Side-chain replacements in a minibinder against an anti-sigma factor antagonist

The target is an anti-sigma factor antagonist from Vibrionaceae.

Target sequence: MSVTAEIDNNQRRVVISVEGAFGFNLVHEFRQSYCEQKGYRFVVDFRKVDYIDSAGLGMLLNMHKYLNQKDGEIVITNSMPQVKKILLISRFDKKFSIE

Starting binder sequence: SNMTLAEQKAEARRDVRTLLNAFKRDIRAQAFQLVREGAKGAALSFLESALGNLMKVFSLIKGPVPEELQPIADAGKAEFRRFYRKLRAEVAGQ

Here is the predicted structure of the unmutated complex.
Amino acid sequence: MSVTAEIDNNQRRVVISVEGAFGFNLVHEFRQSYCEQKGYRFVVDFRKVDYIDSAGLGMLLNMHKYLNQKDGEIVITNSMPQVKKILLISRFDKKFSIE
Amino acid sequence: SNMTLAEQKAEARRDVRTLLNAFKRDIRAQAFQLVREGAKGAALSFLESALGNLMKVFSLIKGPVPEELQPIADAGKAEFRRFYRKLRAEVAGQ
């Protein structure tokens, strides 16, 4: 699976693990990984993401808007340098915690 | 950071150029791949989504940024809108 969600109901935490190119082809899978877990704390683990495009950035913004959480509450972690650079120059650190 | 205003402007221009170059290339490639697959309607829908996503991204660049950086973000948006209109016309003419 290119997107998997590990849900901990006791801690109300979801870790979403993504593999490959984060963009157009993952829109549905990514939406499904968070859409039923409003109120949970989210970590998006990008350790296996080798590429992000404009659709991928839009998918993250849609997640942020849908979950309606405070800026910085959703964590994106383990980004490769080239992906992290895109996130930072797009100013995603204003909406997400980039670790 | 402790960058001067001139350094902040230079960085913003480089960031906008980096985003424009990467996204224009990727959006064009994906749109014409869909056209080659016979999916012109999907290509047009993809372009509409790409425009919306990029307008949101550029709004983040200019959101709580200093007023002096606003024109740089606006120029990036304008350049992308011109690219979008031209590419949409090319796809529609397929």

All structures and binding effects described here are computed predictions, not measurements.

1. Q: What happens with Ile61→Thr, in the binder's second helix? A: The variant is predicted to bind more weakly, so the starting sequence remains the working design. Ile61 only grazes target Ile89 and Arg91, yet with the smaller, more polar threonine the binder cannot be placed reliably. Such light contacts do not explain the loss.

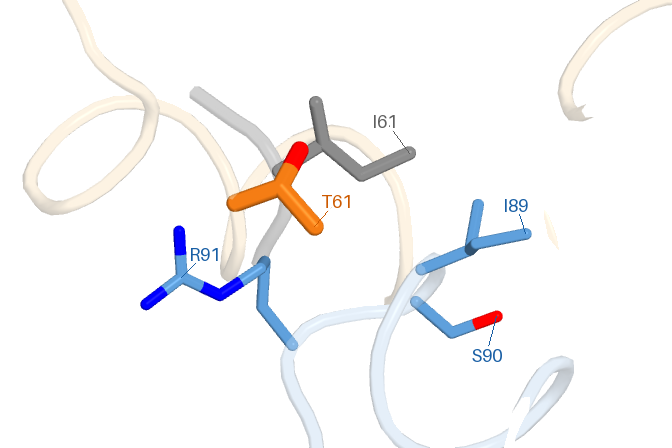
Binder Ile61→Thr near target Ile89, Ser90 and Arg91, with the old side chain gray, the new one orange and target residues blue. Only one of the repeated predictions is pictured each time, with dashes for its possible hydrogen bonds; only those that persist from model to model count as bonds in the text.

2. Q: How does Leu60→Ile, one position earlier, fare? A: It comes out behind in the prediction and is dropped. Binder Leu60 rests against target Leu61, Phe92 and Lys95, while the variant has no dependable binding arrangement. The two side chains are isomers, so shape is a likely cause: isoleucine branches beside the backbone and may fit this patch poorly.

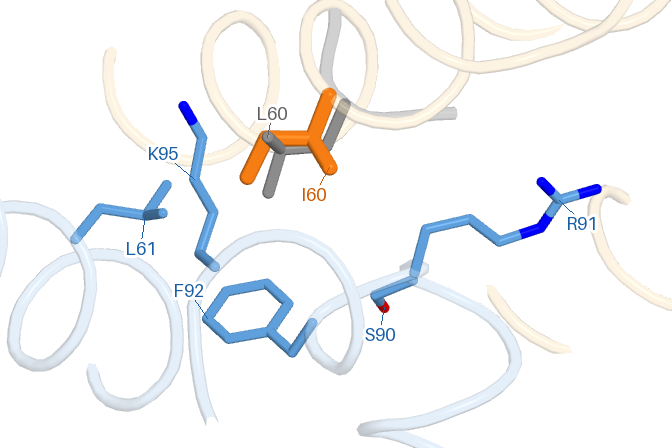
Binder Leu60→Ile beside target Leu61, Phe92 and Lys95.

3. Q: What about Asn53→Leu, also in the binder's second helix? A: Predicted binding is weaker, and Asn53 stays. The asparagine lies against target Gly58, where the lack of a side chain leaves the helix backbone exposed. Leucine gives no trustworthy model of the complex, perhaps because a bulkier, nonpolar group does not suit so close an approach.

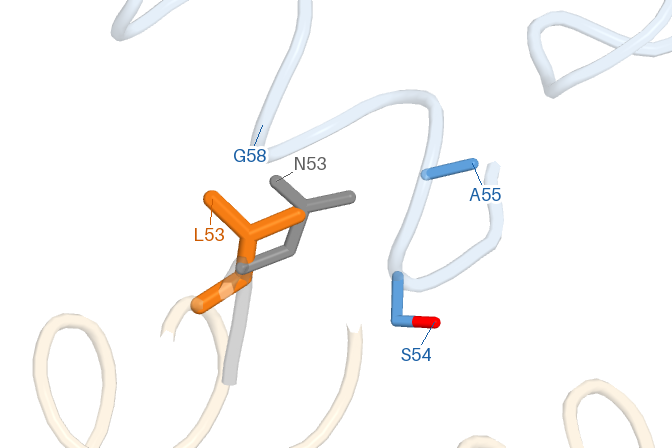
Binder Asn53→Leu beside target Ser54, Ala55 and Gly58.

4. Q: And Asn53→His, a polar replacement at the same site? A: This variant falls behind the working design in the prediction and is set aside. Its position on the target is uncertain. Histidine can form hydrogen bonds as asparagine does, so polarity alone seems insufficient opposite target Gly58, and size may matter more.

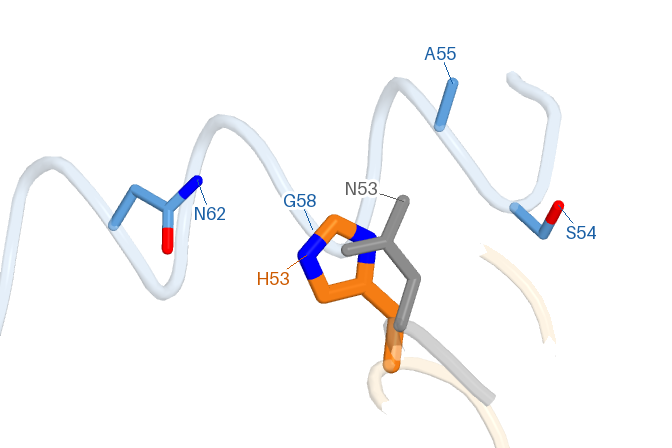
Binder Asn53→His beside target Ser54, Ala55, Gly58 and Asn62.

5. Q: What does Pro64→Val do, farther along the binder's second helix? A: The variant is predicted to bind far more tightly and becomes the working design. Proline contacts target Lys94, whereas valine meets both Lys94 and the loop residue Arg91. Elsewhere, binder Lys56 loses its packing against target Leu61. Valine plausibly covers the hydrocarbon stems of the two basic side chains, and removing proline may also relax the local backbone.

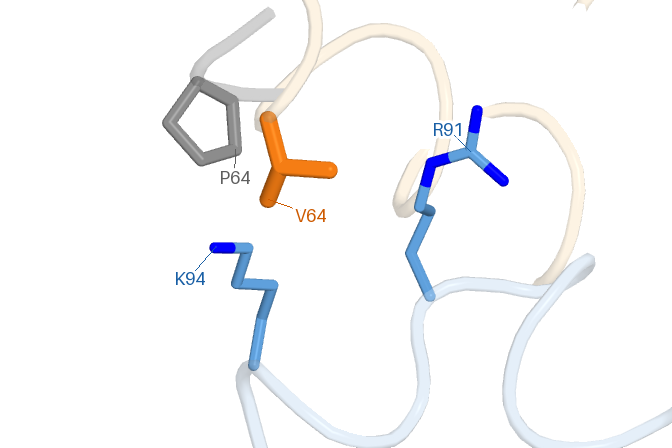
Binder Pro64→Val beside target Arg91 and Lys94.

6. Q: With Val64 in place, what is the effect of Asn53→Arg in the binder? A: It comes out far behind in the prediction, so asparagine is retained. Arginine keeps the contact with target Gly58 and adds Ala55, a reminder that touching more residues need not help. Leucine, histidine and arginine are all larger than asparagine, which suggests limited room here.

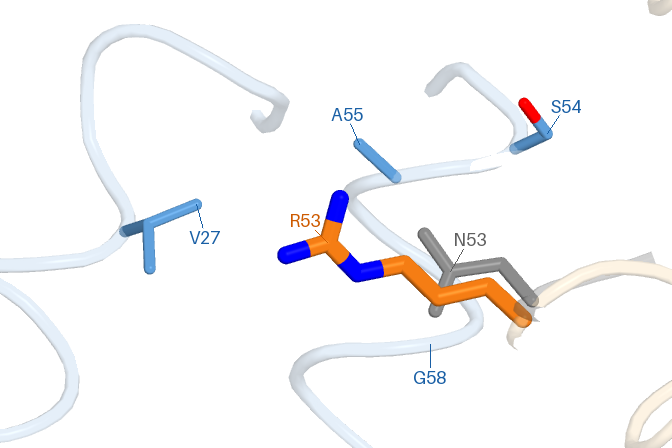
Binder Asn53→Arg beside target Val27, Ser54, Ala55 and Gly58.

7. Q: How does the binder respond to Leu60→His? A: Tighter binding is predicted, and His60 joins the working design. Leucine at this stage contacts target Phe92 and Lys95. Histidine keeps both, reaches target Leu61, and forms hydrogen bonds to Lys95 and the backbone of Ser90 and Arg91. Its flat ring probably suits the patch by packing and hydrogen bonding at once. Binder Leu19 also gains contact with target Ser90, and binder Asn53 with target Ala55.

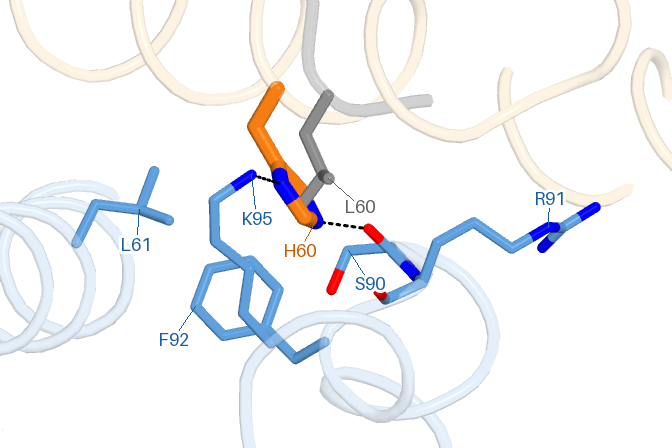
Binder Leu60→His among target Leu61, Ser90, Arg91, Phe92 and Lys95.

8. Q: What follows from Asp15→Glu, Leu19→Ala and Ile27→Val in the binder's first helix, together with Ile61→Asn in its second? A: The variant is predicted to bind far more weakly, and none of it is kept. In the working design, Asp15 touches target Ile89 and forms a salt bridge with Arg91, while Leu19 covers target Ile86, Ile89 and Ser90. Binder Ile27 skims target Ser54, and binder Ile61 meets target Ser90. The variant yields no reliable complex. Lost hydrophobic bulk at positions 19 and 61 is a plausible cause, but no replacement can be singled out.

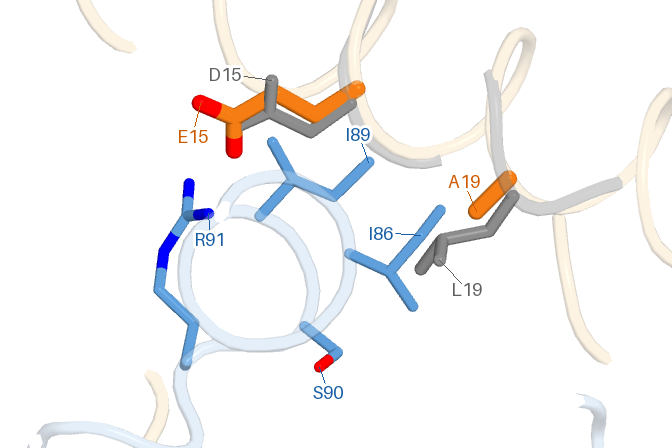
Binder Leu19→Ala and Asp15→Glu, laid onto the earlier design's pose, near target Ile86, Ile89, Ser90 and Arg91.

9. Q: Does Phe46→Tyr, in the binder's second helix, change anything? A: It comes out about level in the prediction, and Phe46 stays. Phenylalanine only brushes target Phe24 in the working design, while tyrosine sits more fully against it. Either aromatic ring appears acceptable, with no evident benefit from the hydroxyl.

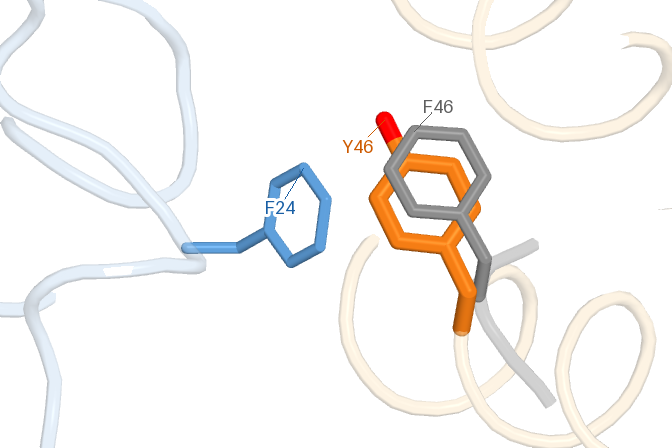
Binder Phe46→Tyr beside target Phe24.

10. Q: What about Leu34→Phe, in the binder's first helix? A: Predicted binding is about the same, so the working design keeps leucine. Leu34 has no persistent contact with the target, whereas phenylalanine reaches target Phe24. Pairing aromatic rings is chemically reasonable, but this contact alone brings no clear gain.

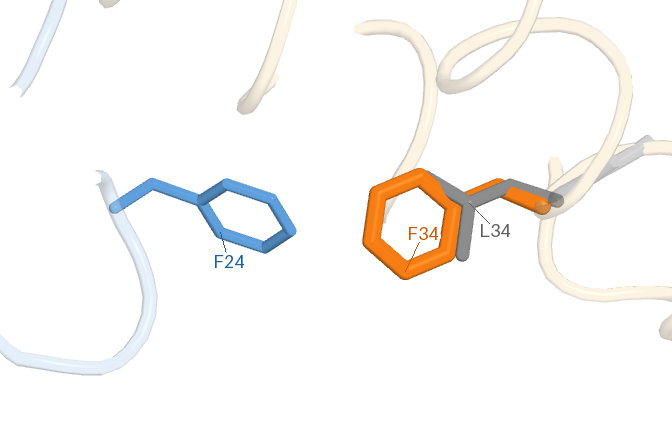
Binder Leu34→Phe beside target Phe24.

11. Q: What happens when Ala12→Leu and Leu34→Phe in the binder's first helix accompany Leu54→Val and Val57→Ile in its second? A: The combination comes out ahead in the prediction, and all four are carried forward. Position 12 still only grazes target Arg91, and Phe34 meets target Phe24. Binder Val54 largely withdraws from target Ser54, while binder Ile57 adds that serine to its existing contact with target Leu57. Binder Phe23 loses contact with target Asp53, and binder Asn53 with target Ser54. Shifting bulk between neighboring helical turns may improve the fit, but the gain belongs to the set.

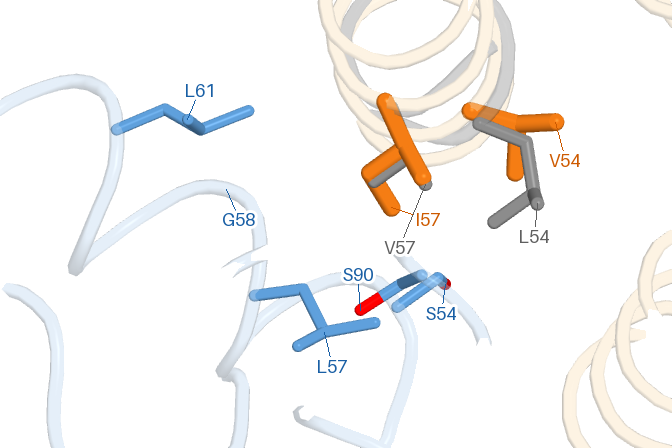
Binder Val57→Ile and Leu54→Val near target Ser54, Leu57, Gly58 and Leu61.

12. Q: How does Arg25→Ser, in the binder's first helix, compare? A: The prediction is essentially unchanged, and the replacement is not adopted. Arginine makes only glancing contact with Tyr51 in a target loop, and serine makes no lasting contact. The long, charged side chain seems to contribute little.

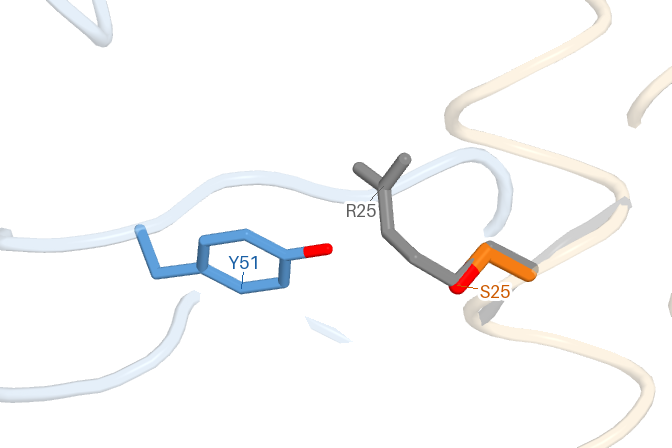
Binder Arg25→Ser near target Tyr51.

13. Q: And Arg25→Ala? A: This variant is predicted to bind about as tightly as the working design, which keeps Arg25. Alanine has no regular contact with the target, and binder Asp26 stops packing against target Tyr51 without apparent cost. Together with serine, it suggests that position 25 is peripheral.

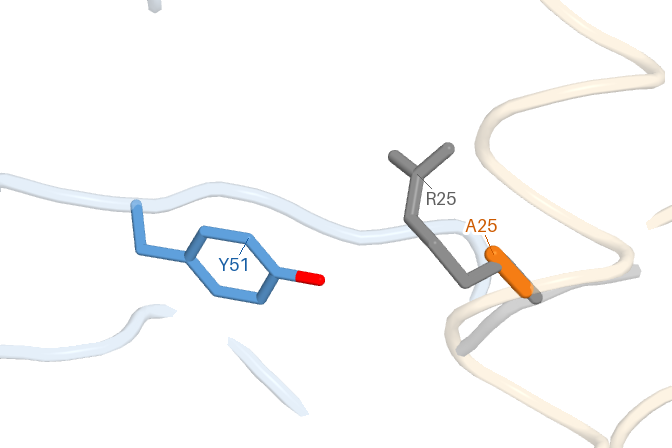
Binder Arg25→Ala near target Tyr51.

14. Q: What comes of Gln8→Arg and Phe34→Tyr in the binder's first helix, with Phe46→Tyr and Ile57→Val in its second? A: The result is a near tie in the prediction, and the working design stands. Position 8 engages the target in neither form. Tyr34 touches target Phe24 more lightly than phenylalanine does, while Tyr46 maintains its packing there. Binder Val57 keeps target Leu57 but gives up Ser54. These effects may each be small, or they may cancel.

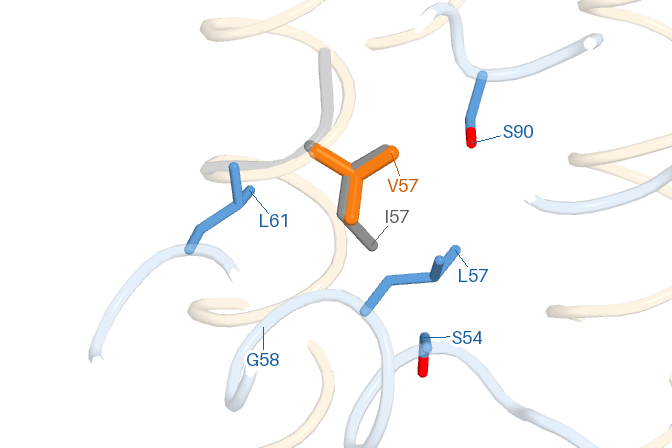
Binder Ile57→Val near target Ser54, Leu57, Gly58 and Leu61.

15. Q: What does Asp15→Glu do on its own in the binder? A: Predicted binding holds about steady, and Asp15 stays. Both acids lie against target Ile89 and form a salt bridge with Arg91, so the extra methylene seems tolerated. The large loss in variant 8 therefore more likely arises from its other replacements or from their combination.

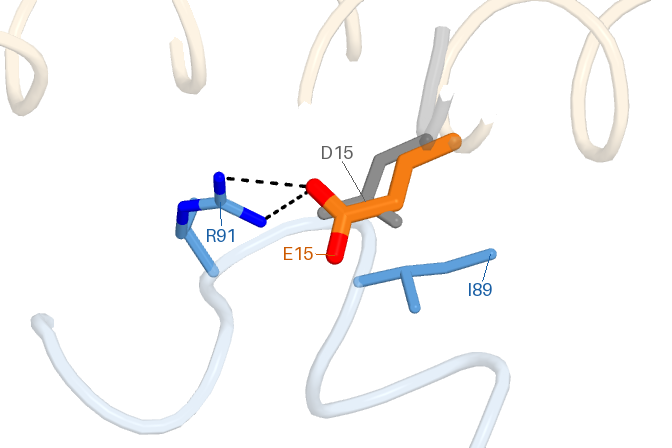
Binder Asp15→Glu beside target Ile89 and Arg91.

16. Q: How about Ser45→Arg, Lys56→Ala and Ile57→Val in the binder's second helix, plus Lys77→Met in its third? A: The variant comes out roughly even in the prediction and is not kept. Positions 45 and 77 make no stable target contact before or after. Ala56 loses lysine's hydrogen bond to target Asn62 and most of its contact with target Leu61. Binder Val57 again releases target Ser54, which binder Asn53 now touches. The Lys56 hydrogen bond appears dispensable, at least in this combination.

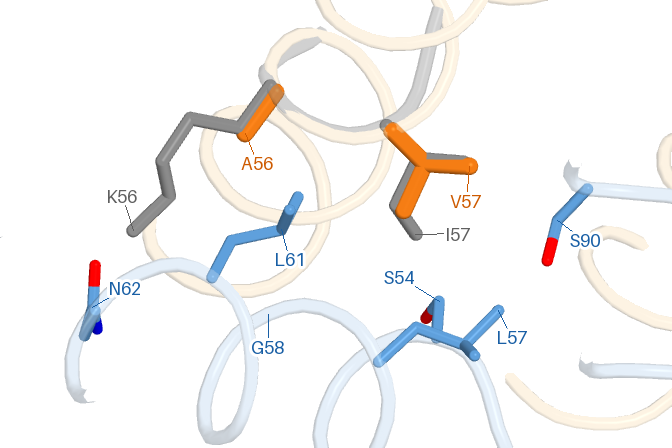
Binder Ile57→Val and Lys56→Ala near target Ser54, Leu57, Leu61 and Asn62.

17. Q: What results from Leu12→Phe and Phe23→Gln in the binder's first helix, with His60→Tyr and Val64→Ile in its second? A: The variant is predicted to bind more weakly, leaving the working design unchanged. Phe12 settles against target Arg91, and Ile64 retains target Arg91 and Lys94. Gln23 trades target Leu57 for Asp53 and adds hydrogen bonds to target Ser54. Tyr60 preserves histidine's packing and its bond to the target Arg91 backbone, but loses the bonds to Ser90 and Lys95. Binder Leu19 also loses target Ser90. The missing bonds at position 60 or reduced hydrophobic cover at 23 could be responsible, though neither is tested alone.

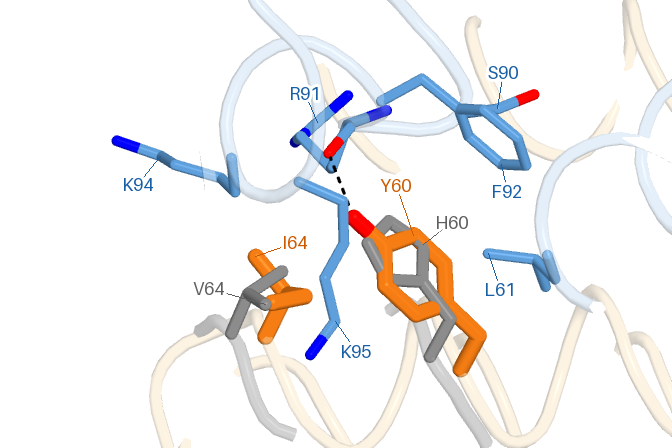
Binder His60→Tyr and Val64→Ile among target Leu61, Ser90, Arg91, Phe92, Lys94 and Lys95.

The best design overall is variant 11, which carries Ala12→Leu, Leu34→Phe, Leu54→Val, Val57→Ile, Leu60→His and Pro64→Val. It is predicted to bind far more tightly than the starting design, and its interface is modelled with confidence.

Final binder sequence: SNMTLAEQKAELRRDVRTLLNAFKRDIRAQAFQFVREGAKGAALSFLESALGNVMKIFSHIKGVVPEELQPIADAGKAEFRRFYRKLRAEVAGQ

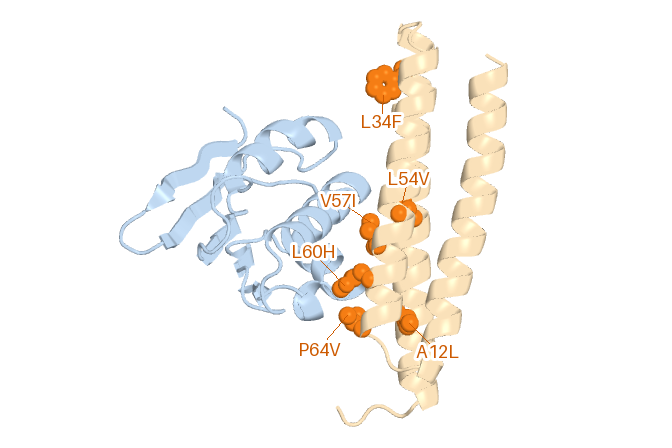
The final complex, with the target pale blue, the binder pale orange and side chains that differ from the start as orange spheres.

What, then, does this target want from a binder? The predictions most clearly favor valine at binder position 64, against target Arg91 and Lys94, and histidine at 60, which packs against target Leu61 and Phe92 while hydrogen bonding to Lys95 and the backbone of Ser90 and Arg91. Nearby, the favored design has an acid at 15, where Asp or Glu can pair with target Arg91, and hydrophobic Leu19 and Ile61 around target Ile89 and Ser90.

Along the target helix from Ser54 to Gly58, the predictions favor a compact asparagine at binder position 53, with nonpolar Phe23 and Ile57 covering target Ser54 and Leu57. Ile57 is supported only as part of a set with Leu12, Phe34 and Val54. Binder Asp26 hydrogen bonds to target Tyr51, and aromatic rings at 34 and 46 meet target Phe24, although added contact there alone brings no predicted gain. Position 25 appears tolerant.

The predictions argue against Leu, His or Arg at binder position 53, Ile at 60, Thr at 61 and Pro at 64. Less certainly, because they appear only in combinations, Ala19, Gln23, Tyr60 and Asn61 also call for caution.